Biochemist: An arginine on one of the target's helices pairs with aspartates on the starting binder's first helix. The target is a bacterial DUF3800 domain-containing protein, and the binder is a 63-residue minibinder.

Target: MYFLYLDDSGSIRNTNESNFVIGGISIFENHMHWFIKELDDLAKQILPQNPHSVEFHASEIFSRRIPPWNGMSKQSAIEVIKQVLSIVAKSYSQNSAFACVVHKKSFVKFDLMNLAFENLCSRFDLKLKRIYAVSGESQRGLIVMDKNSYEAGLNLLSINFRELGTRWGILRNISEVPYFVDSRASRLVQLADTIAYSVYRYYEAKDLSYLEPILPKFDSEDDKIHGLVHLHNTGACYCPACLCRL

Starting binder: MQTLPQLIVSLQLDFLDAYDQFLVDFAESPDSEDEFPSAFADFKAEQKQIMEQRLDDFFAENR

Predicted structure:
Amino acid sequence: MYFLYLDDSGSIRNTNESNFVIGGISIFENHMHWFIKELDDLAKQILPQNPHSVEFHASEIFSRRIPPWNGMSKQSAIEVIKQVLSIVAKSYSQNSAFACVVHKKSFVKFDLMNLAFENLCSRFDLKLKRIYAVSGESQRGLIVMDKNSYEAGLNLLSINFRELGTRWGILRNISEVPYFVDSRASRLVQLADTIAYSVYRYYEAKDLSYLEPILPKFDSEDDKIHGLVHLHNTGACYCPACLCRL
Amino acid sequence: MQTLPQLIVSLQLDFLDAYDQFLVDFAESPDSEDEFPSAFADFKAEQKQIMEQRLDDFFAENR
Repeated sequence: MYFLYLDDSGSIRNTNESNFVIGGISIFENHMHWFIKELDDLAKQILPQNPHSVEFHASEIFSRRIPPWNGMSKQSAIEVIKQVLSIVAKSYSQNSAFACVVHKKSFVKFDLMNLAFENLCSRFDLKLKRIYAVSGESQRGLIVMDKNSYEAGLNLLSINFRELGTRWGILRNISEVPYFVDSRASRLVQLADTIAYSVYRYYEAKDLSYLEPILPKFDSEDDKIHGLVHLHNTGACYCPACLCRL
Repeated sequence: MQTLPQLIVSLQLDFLDAYDQFLVDFAESPDSEDEFPSAFADFKAEQKQIMEQRLDDFFAENR
């Protein structure tokens, strides 16, 4: 069984930001304990006296406004974010990243959350279908999201998720509606946050330094990156998602 | 050599990429949201023809 952990980055309503991102990682169930242990060990390095109080939230780490980040140099805070992403980069090949980037001004006619979420659900289901096509192993999937993404206007997701499954017939391997969890209680939602942040930094600020180490982990086949999607109407684009589709 | 199950997944991934481009084209157009069902029906019909041709080519190459 695979679990797709998702979180959002960027603001739907903030007109000073160009992009909205949903991103994260699909994890094979047998590997979940490894990711949790790696993140727990990193938390122990950061705050040995109370590692359970460490929440990996990339924008808060970068801004350094709250404990334990508020005593760090900029460079040390950046290194923490990159250490979280290095756990993704080192993970087994069964585990793959997913992200959908939406240029907000291109899609004013659309619900941006639904647009990005529908895309990633479809691509996750096709990863599960490809596993069956290649290995003969039938794999089921579940989606887990931060509950704050739910509060940001996802009350219709359960209805749209059912309609996606019936209208498209492409979500056959996703068994249930998304589960919403508190990010403070889930290391794997915190990991998804950091992945979404790495994508957001590239598309919004042209800073590739977070995304580059994990780019090989995005779901891909035959030099096409299926797990990274750029929805935009801004002319010619040579980002990794657009370039591999030319 | 690609197997039939692998080809089918590849066609479905190509459909998703084509659908992303359809969404971009629809978002850019002057068409209202009420025209989406009709535009999408035309898109699906075109994609069905493309998929059928690629399946016909596969079976011709493997006979």

Structural biologist: That arginine is R123; every residue numbered above 100 here is the target's, and the rest are the binder's. Structures and outcomes alike come from a prediction model, with nothing measured in a lab.

Biochemist: What does D17->E + Y19->N + A27->G do?

Structural biologist: D17 forms salt bridges with R123, K224 and R245, Y19 has no steady partner, and A27 rests against F107 and F110. Predicted affinity falls sharply. E17 loses K224, and G27 only grazes the target. Glycine may also loosen the helix.

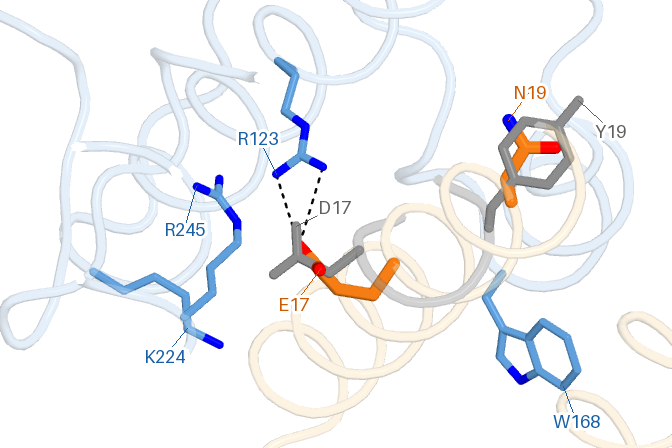
D17->E and Y19->N with target R123, W168, K224 and R245; old side chains are gray, new ones orange and target residues blue. Only one of the repeated predictions is pictured each time, with dashes for its possible hydrogen bonds; the discussion ignores those that don't recur across predictions.

Biochemist: And V9->Q + Y19->E + E33->D?

Structural biologist: V9 lies against K129 and R130, Y19 is unpaired, and E33 brushes K109. This variant comes out far behind in the prediction. Q9 keeps only R130, and P5 and Q6 leave A133, suggesting that this end of the helix sits less snugly.

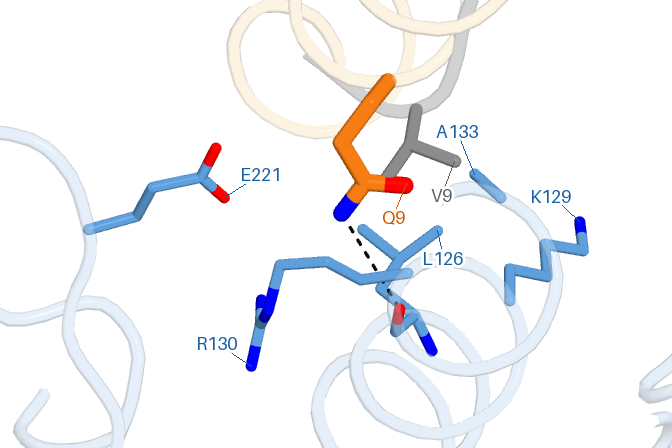
V9->Q with target K129, R130 and A133.

Biochemist: What about Q12->E + P30->D + K44->E?

Structural biologist: Q12 touches L126, P30 skims K109, and K44 has no steady contact. Predicted affinity rises, and this becomes the parent sequence. E12 keeps L126 and adds a salt bridge to K129. All three replacements add negative charge, which may suit this basic site, though none is isolated.

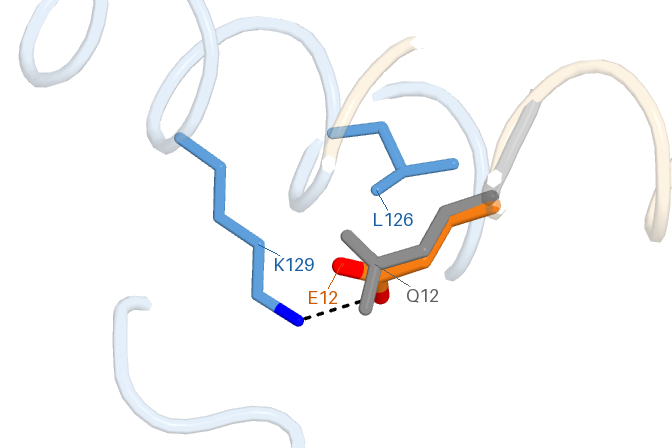
Q12->E with target L126 and K129.

Biochemist: How does D17->Y + E28->S + S29->Y fare?

Structural biologist: D17 has its salt bridges, E28 touches N233, and S29 makes a backbone hydrogen bond with K109. The variant is inferior by the score. Y17 and S28 hydrogen-bond to H226 and N233 respectively, but that probably cannot repay the lost charge pairing.

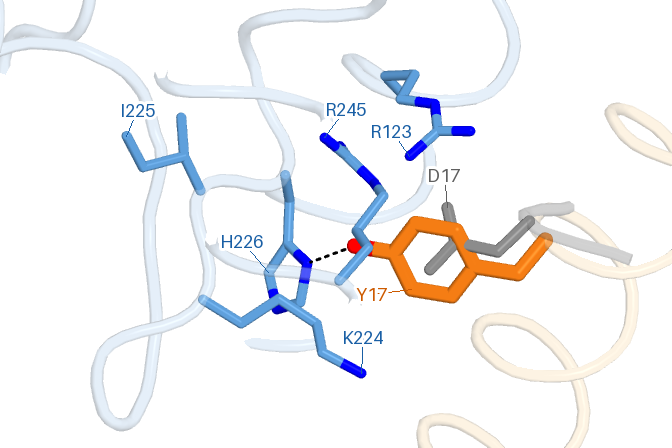
D17->Y with target R123, K224, H226 and R245.

Biochemist: And D17->E + D20->T + E28->Q?

Structural biologist: D17 and E28 start as before; D20 pairs with R123, hydrogen-bonds to N119 and touches L231. Predicted affinity decreases. T20 retains only L231, so losing that carboxylate is a likely cost.

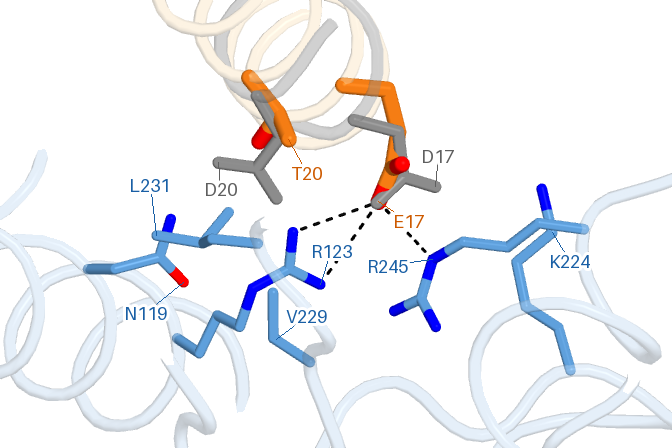
D20->T and D17->E with target N119, R123, L231 and R245.

Biochemist: What happens with E12->L + L13->Q + D31->E?

Structural biologist: E12 pairs with K129, L13 lies against L126 and H226, and D31 has a backbone hydrogen bond with K109. The variant comes out behind in the prediction. Q13 gains hydrogen bonds to R130, E221 and H226, but L12 cannot form the salt bridge, which may matter more.

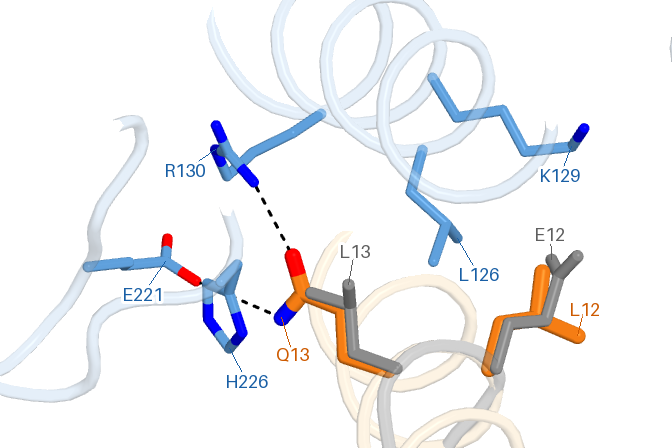
L13->Q and E12->L with target K129, R130, E221 and H226.

Biochemist: How about E12->I + F15->V + D20->Y?

Structural biologist: E12 and D20 pair with K129 and R123, while F15 meets W168. Predicted affinity falls steeply. I12 reaches I170, V15 still touches W168, and Y20 bonds to the N119 backbone. Neither salt bridge survives, a plausible cause.

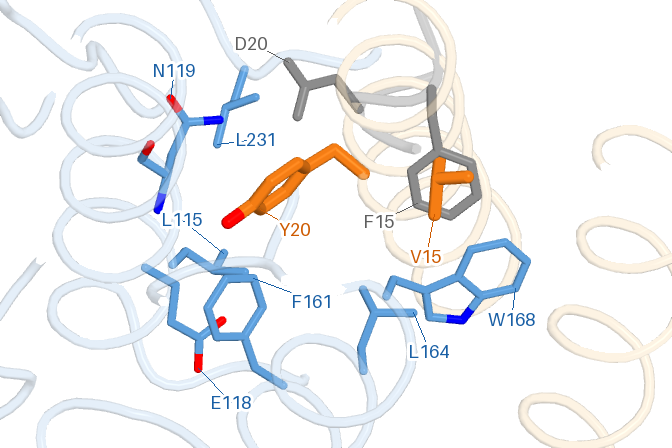
D20->Y and F15->V with target N119, W168 and L231.

Biochemist: And L16->A + L23->Y + F26->Q?

Structural biologist: L16 nestles among S122, R123, L126 and W168. L23 and F26 contact F110, and F26 makes a backbone hydrogen bond with K109. By the score, this is inferior. Y23 adds L115, but A16 hardly reaches the target and Q26 loses F110, so reduced hydrophobic burial may be responsible.

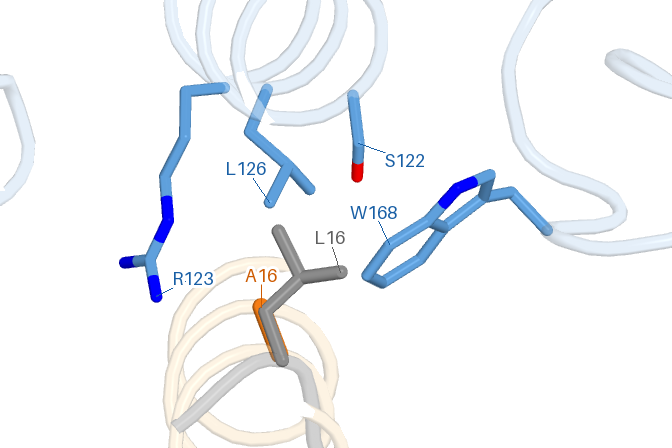
L16->A with target S122, R123, L126 and W168.

Biochemist: What does L13->E + Y19->K + D20->P give?

Structural biologist: L13 touches L126 and H226, Y19 grazes E118 and R167, and D20 engages N119 and R123. Predicted affinity decreases greatly. E13 pairs with R130 and K19 with E118, but E13 also approaches the like-charged E221. Proline loses D20's polar contacts and probably distorts the helix.

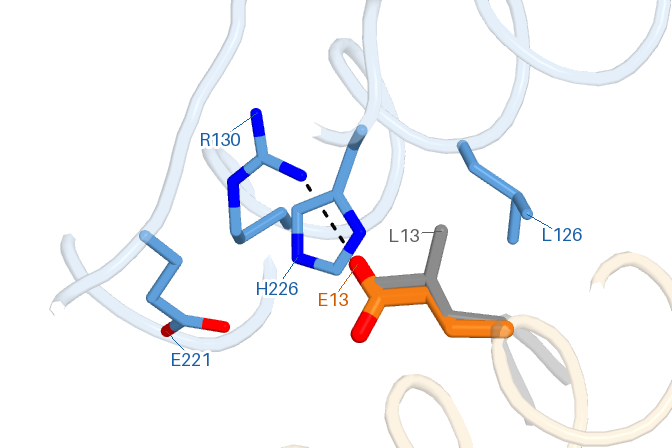
L13->E with target L126, R130, E221 and H226.

Biochemist: And Q6->N + L23->M + F40->L?

Structural biologist: Q6 touches A133, L23 touches F110, and F40, on the second helix, meets R167. The prediction puts this far behind. M23 keeps F110, N6 scarcely reaches A133, and L40 loses R167. These modest changes do not readily explain so large a drop.

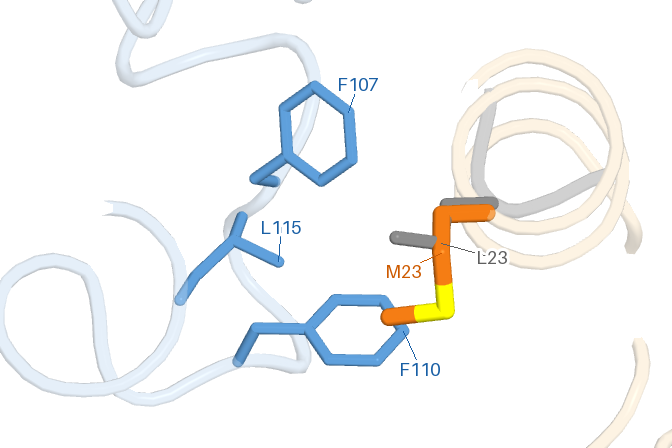
L23->M with target F107, F110 and L115.

Biochemist: What about D17->E + D31->E + Q49->A?

Structural biologist: D17 has its salt bridges, D31 its backbone bond with K109, and Q49 no steady contact. Predicted affinity is essentially unchanged, so the parent sequence stays. E17 still pairs with R123 and R245, and E31 keeps the backbone bond. Either acid seems acceptable at 17, pointing to other replacements in the earlier E17 variants.

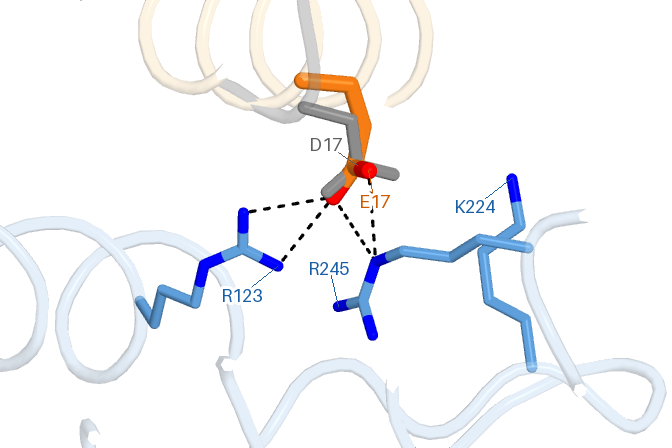
D17->E with target R123, K224 and R245.

Biochemist: How does D14->Y + F15->L + E28->Y compare?

Structural biologist: D14 pairs with K224, F15 rests on W168, and E28 on N233. It is markedly inferior by the score. L15 and Y28 keep those neighbors, while Y14 finds none. Less negative charge and a smaller partner for W168 could both contribute.

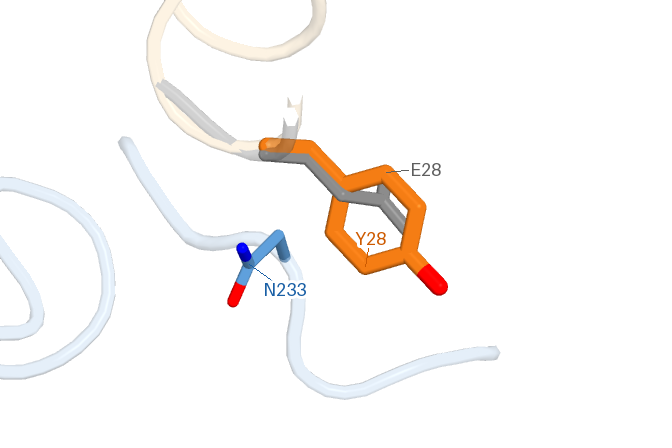
E28->Y with target N233.

Biochemist: And L16->I + D17->E + L55->Y?

Structural biologist: L16 contacts S122, R123, L126 and W168, D17 has its salt bridges, and L55 has no steady partner. This comes out ahead in the prediction and becomes the parent sequence. I16 keeps all but W168, E17 holds R123 and R245, and Y55 stays unpaired. Elsewhere, P5 gains Y132 and L23 gains L115, but both also appear in the variant with an unchanged outcome, so the contacts leave the improvement unexplained.

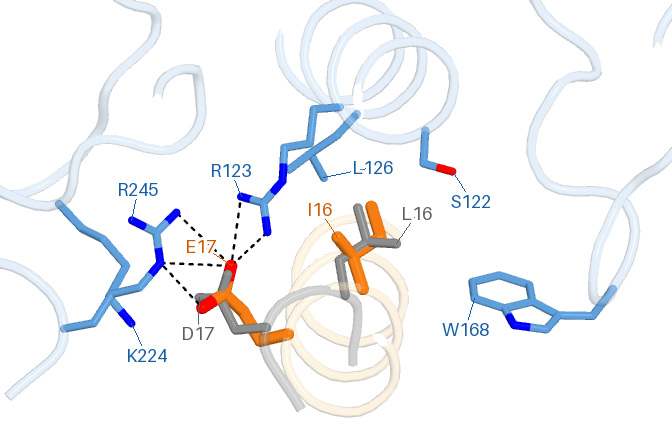
L16->I and D17->E with target S122, R123, L126 and R245.

Biochemist: What does Y19->F + L23->F + F26->I do?

Structural biologist: Y19 brushes E118 and R167, L23 contacts F110 and L115, and F26 engages K109 and F110. Predicted affinity falls. F19 reaches F161 and L164, and F23 keeps its neighbors, but I26, S29 and D31 all lose their hydrogen bonds with K109. That loosened grip is the likely cost.

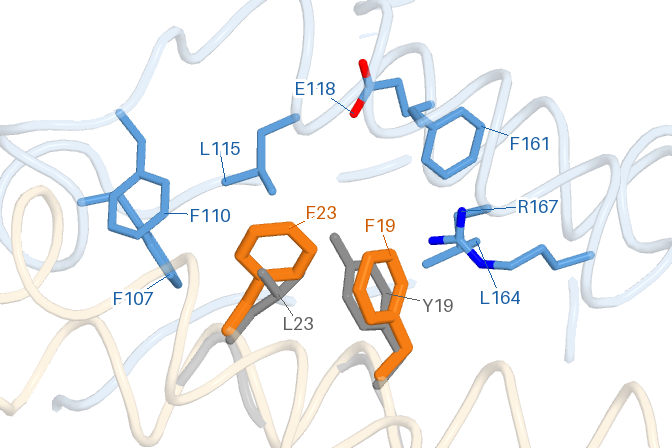
L23->F and Y19->F with target F110, L115, F161 and L164.

Biochemist: And I16->V + S29->G + E44->R?

Structural biologist: I16 touches S122, R123 and L126, S29 hydrogen-bonds with K109, and E44 skims R167. The score rates this variant inferior. V16 trades S122 for W168, G29 keeps only the backbone bond, and R44 bonds to the backbone of T166 and R167. Smaller side chains and added positive charge may outweigh that gain.

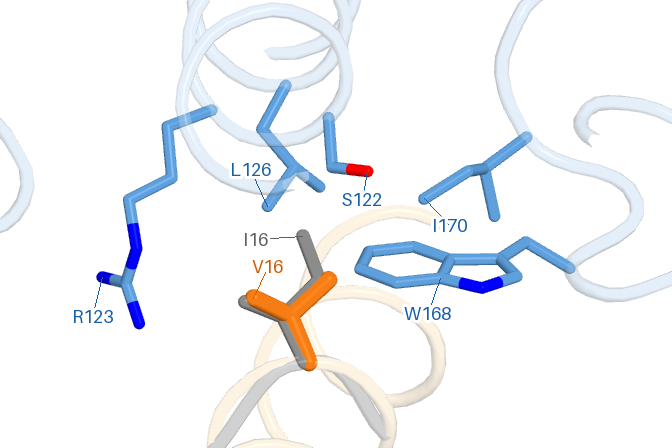
I16->V with target S122, R123, L126 and W168.

Biochemist: Which design is best overall?

Structural biologist: The one carrying Q12->E + L16->I + D17->E + P30->D + K44->E + L55->Y. It comes out far ahead of the start in the prediction, with a confidently modelled interface.

Final binder: MQTLPQLIVSLELDFIEAYDQFLVDFAESDDSEDEFPSAFADFEAEQKQIMEQRYDDFFAENR

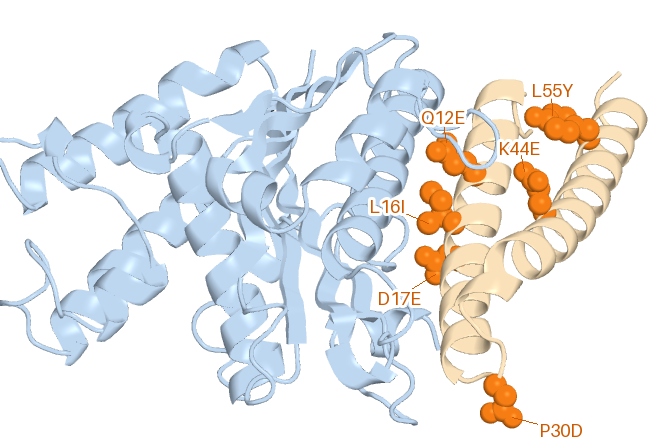
The final complex, with the target pale blue, the binder pale orange and side chains that differ from the start as orange spheres.

Biochemist: What does this target want from a binder?

Structural biologist: With replacements always grouped, individual preferences are inferences. The predictions favor a helix presenting acids to the basic surface: glutamate at 12 for K129, either acid at 17 for R123 and R245, and aspartate at 20 for R123 and N119.

They also favor hydrophobic side chains alongside: V9 against K129 and R130, L13 and isoleucine or leucine at 16 against L126, F15 against W168, and L23, F26 and A27 against the F107 and F110 loop. F26, S29 and D31 hold K109 through hydrogen bonds.

They disfavor removing those acids, shrinking 15 or 16, and putting proline or glycine in the binding helix. Y19 also seems worth keeping despite its sparse contacts, since every variant replacing it falls behind.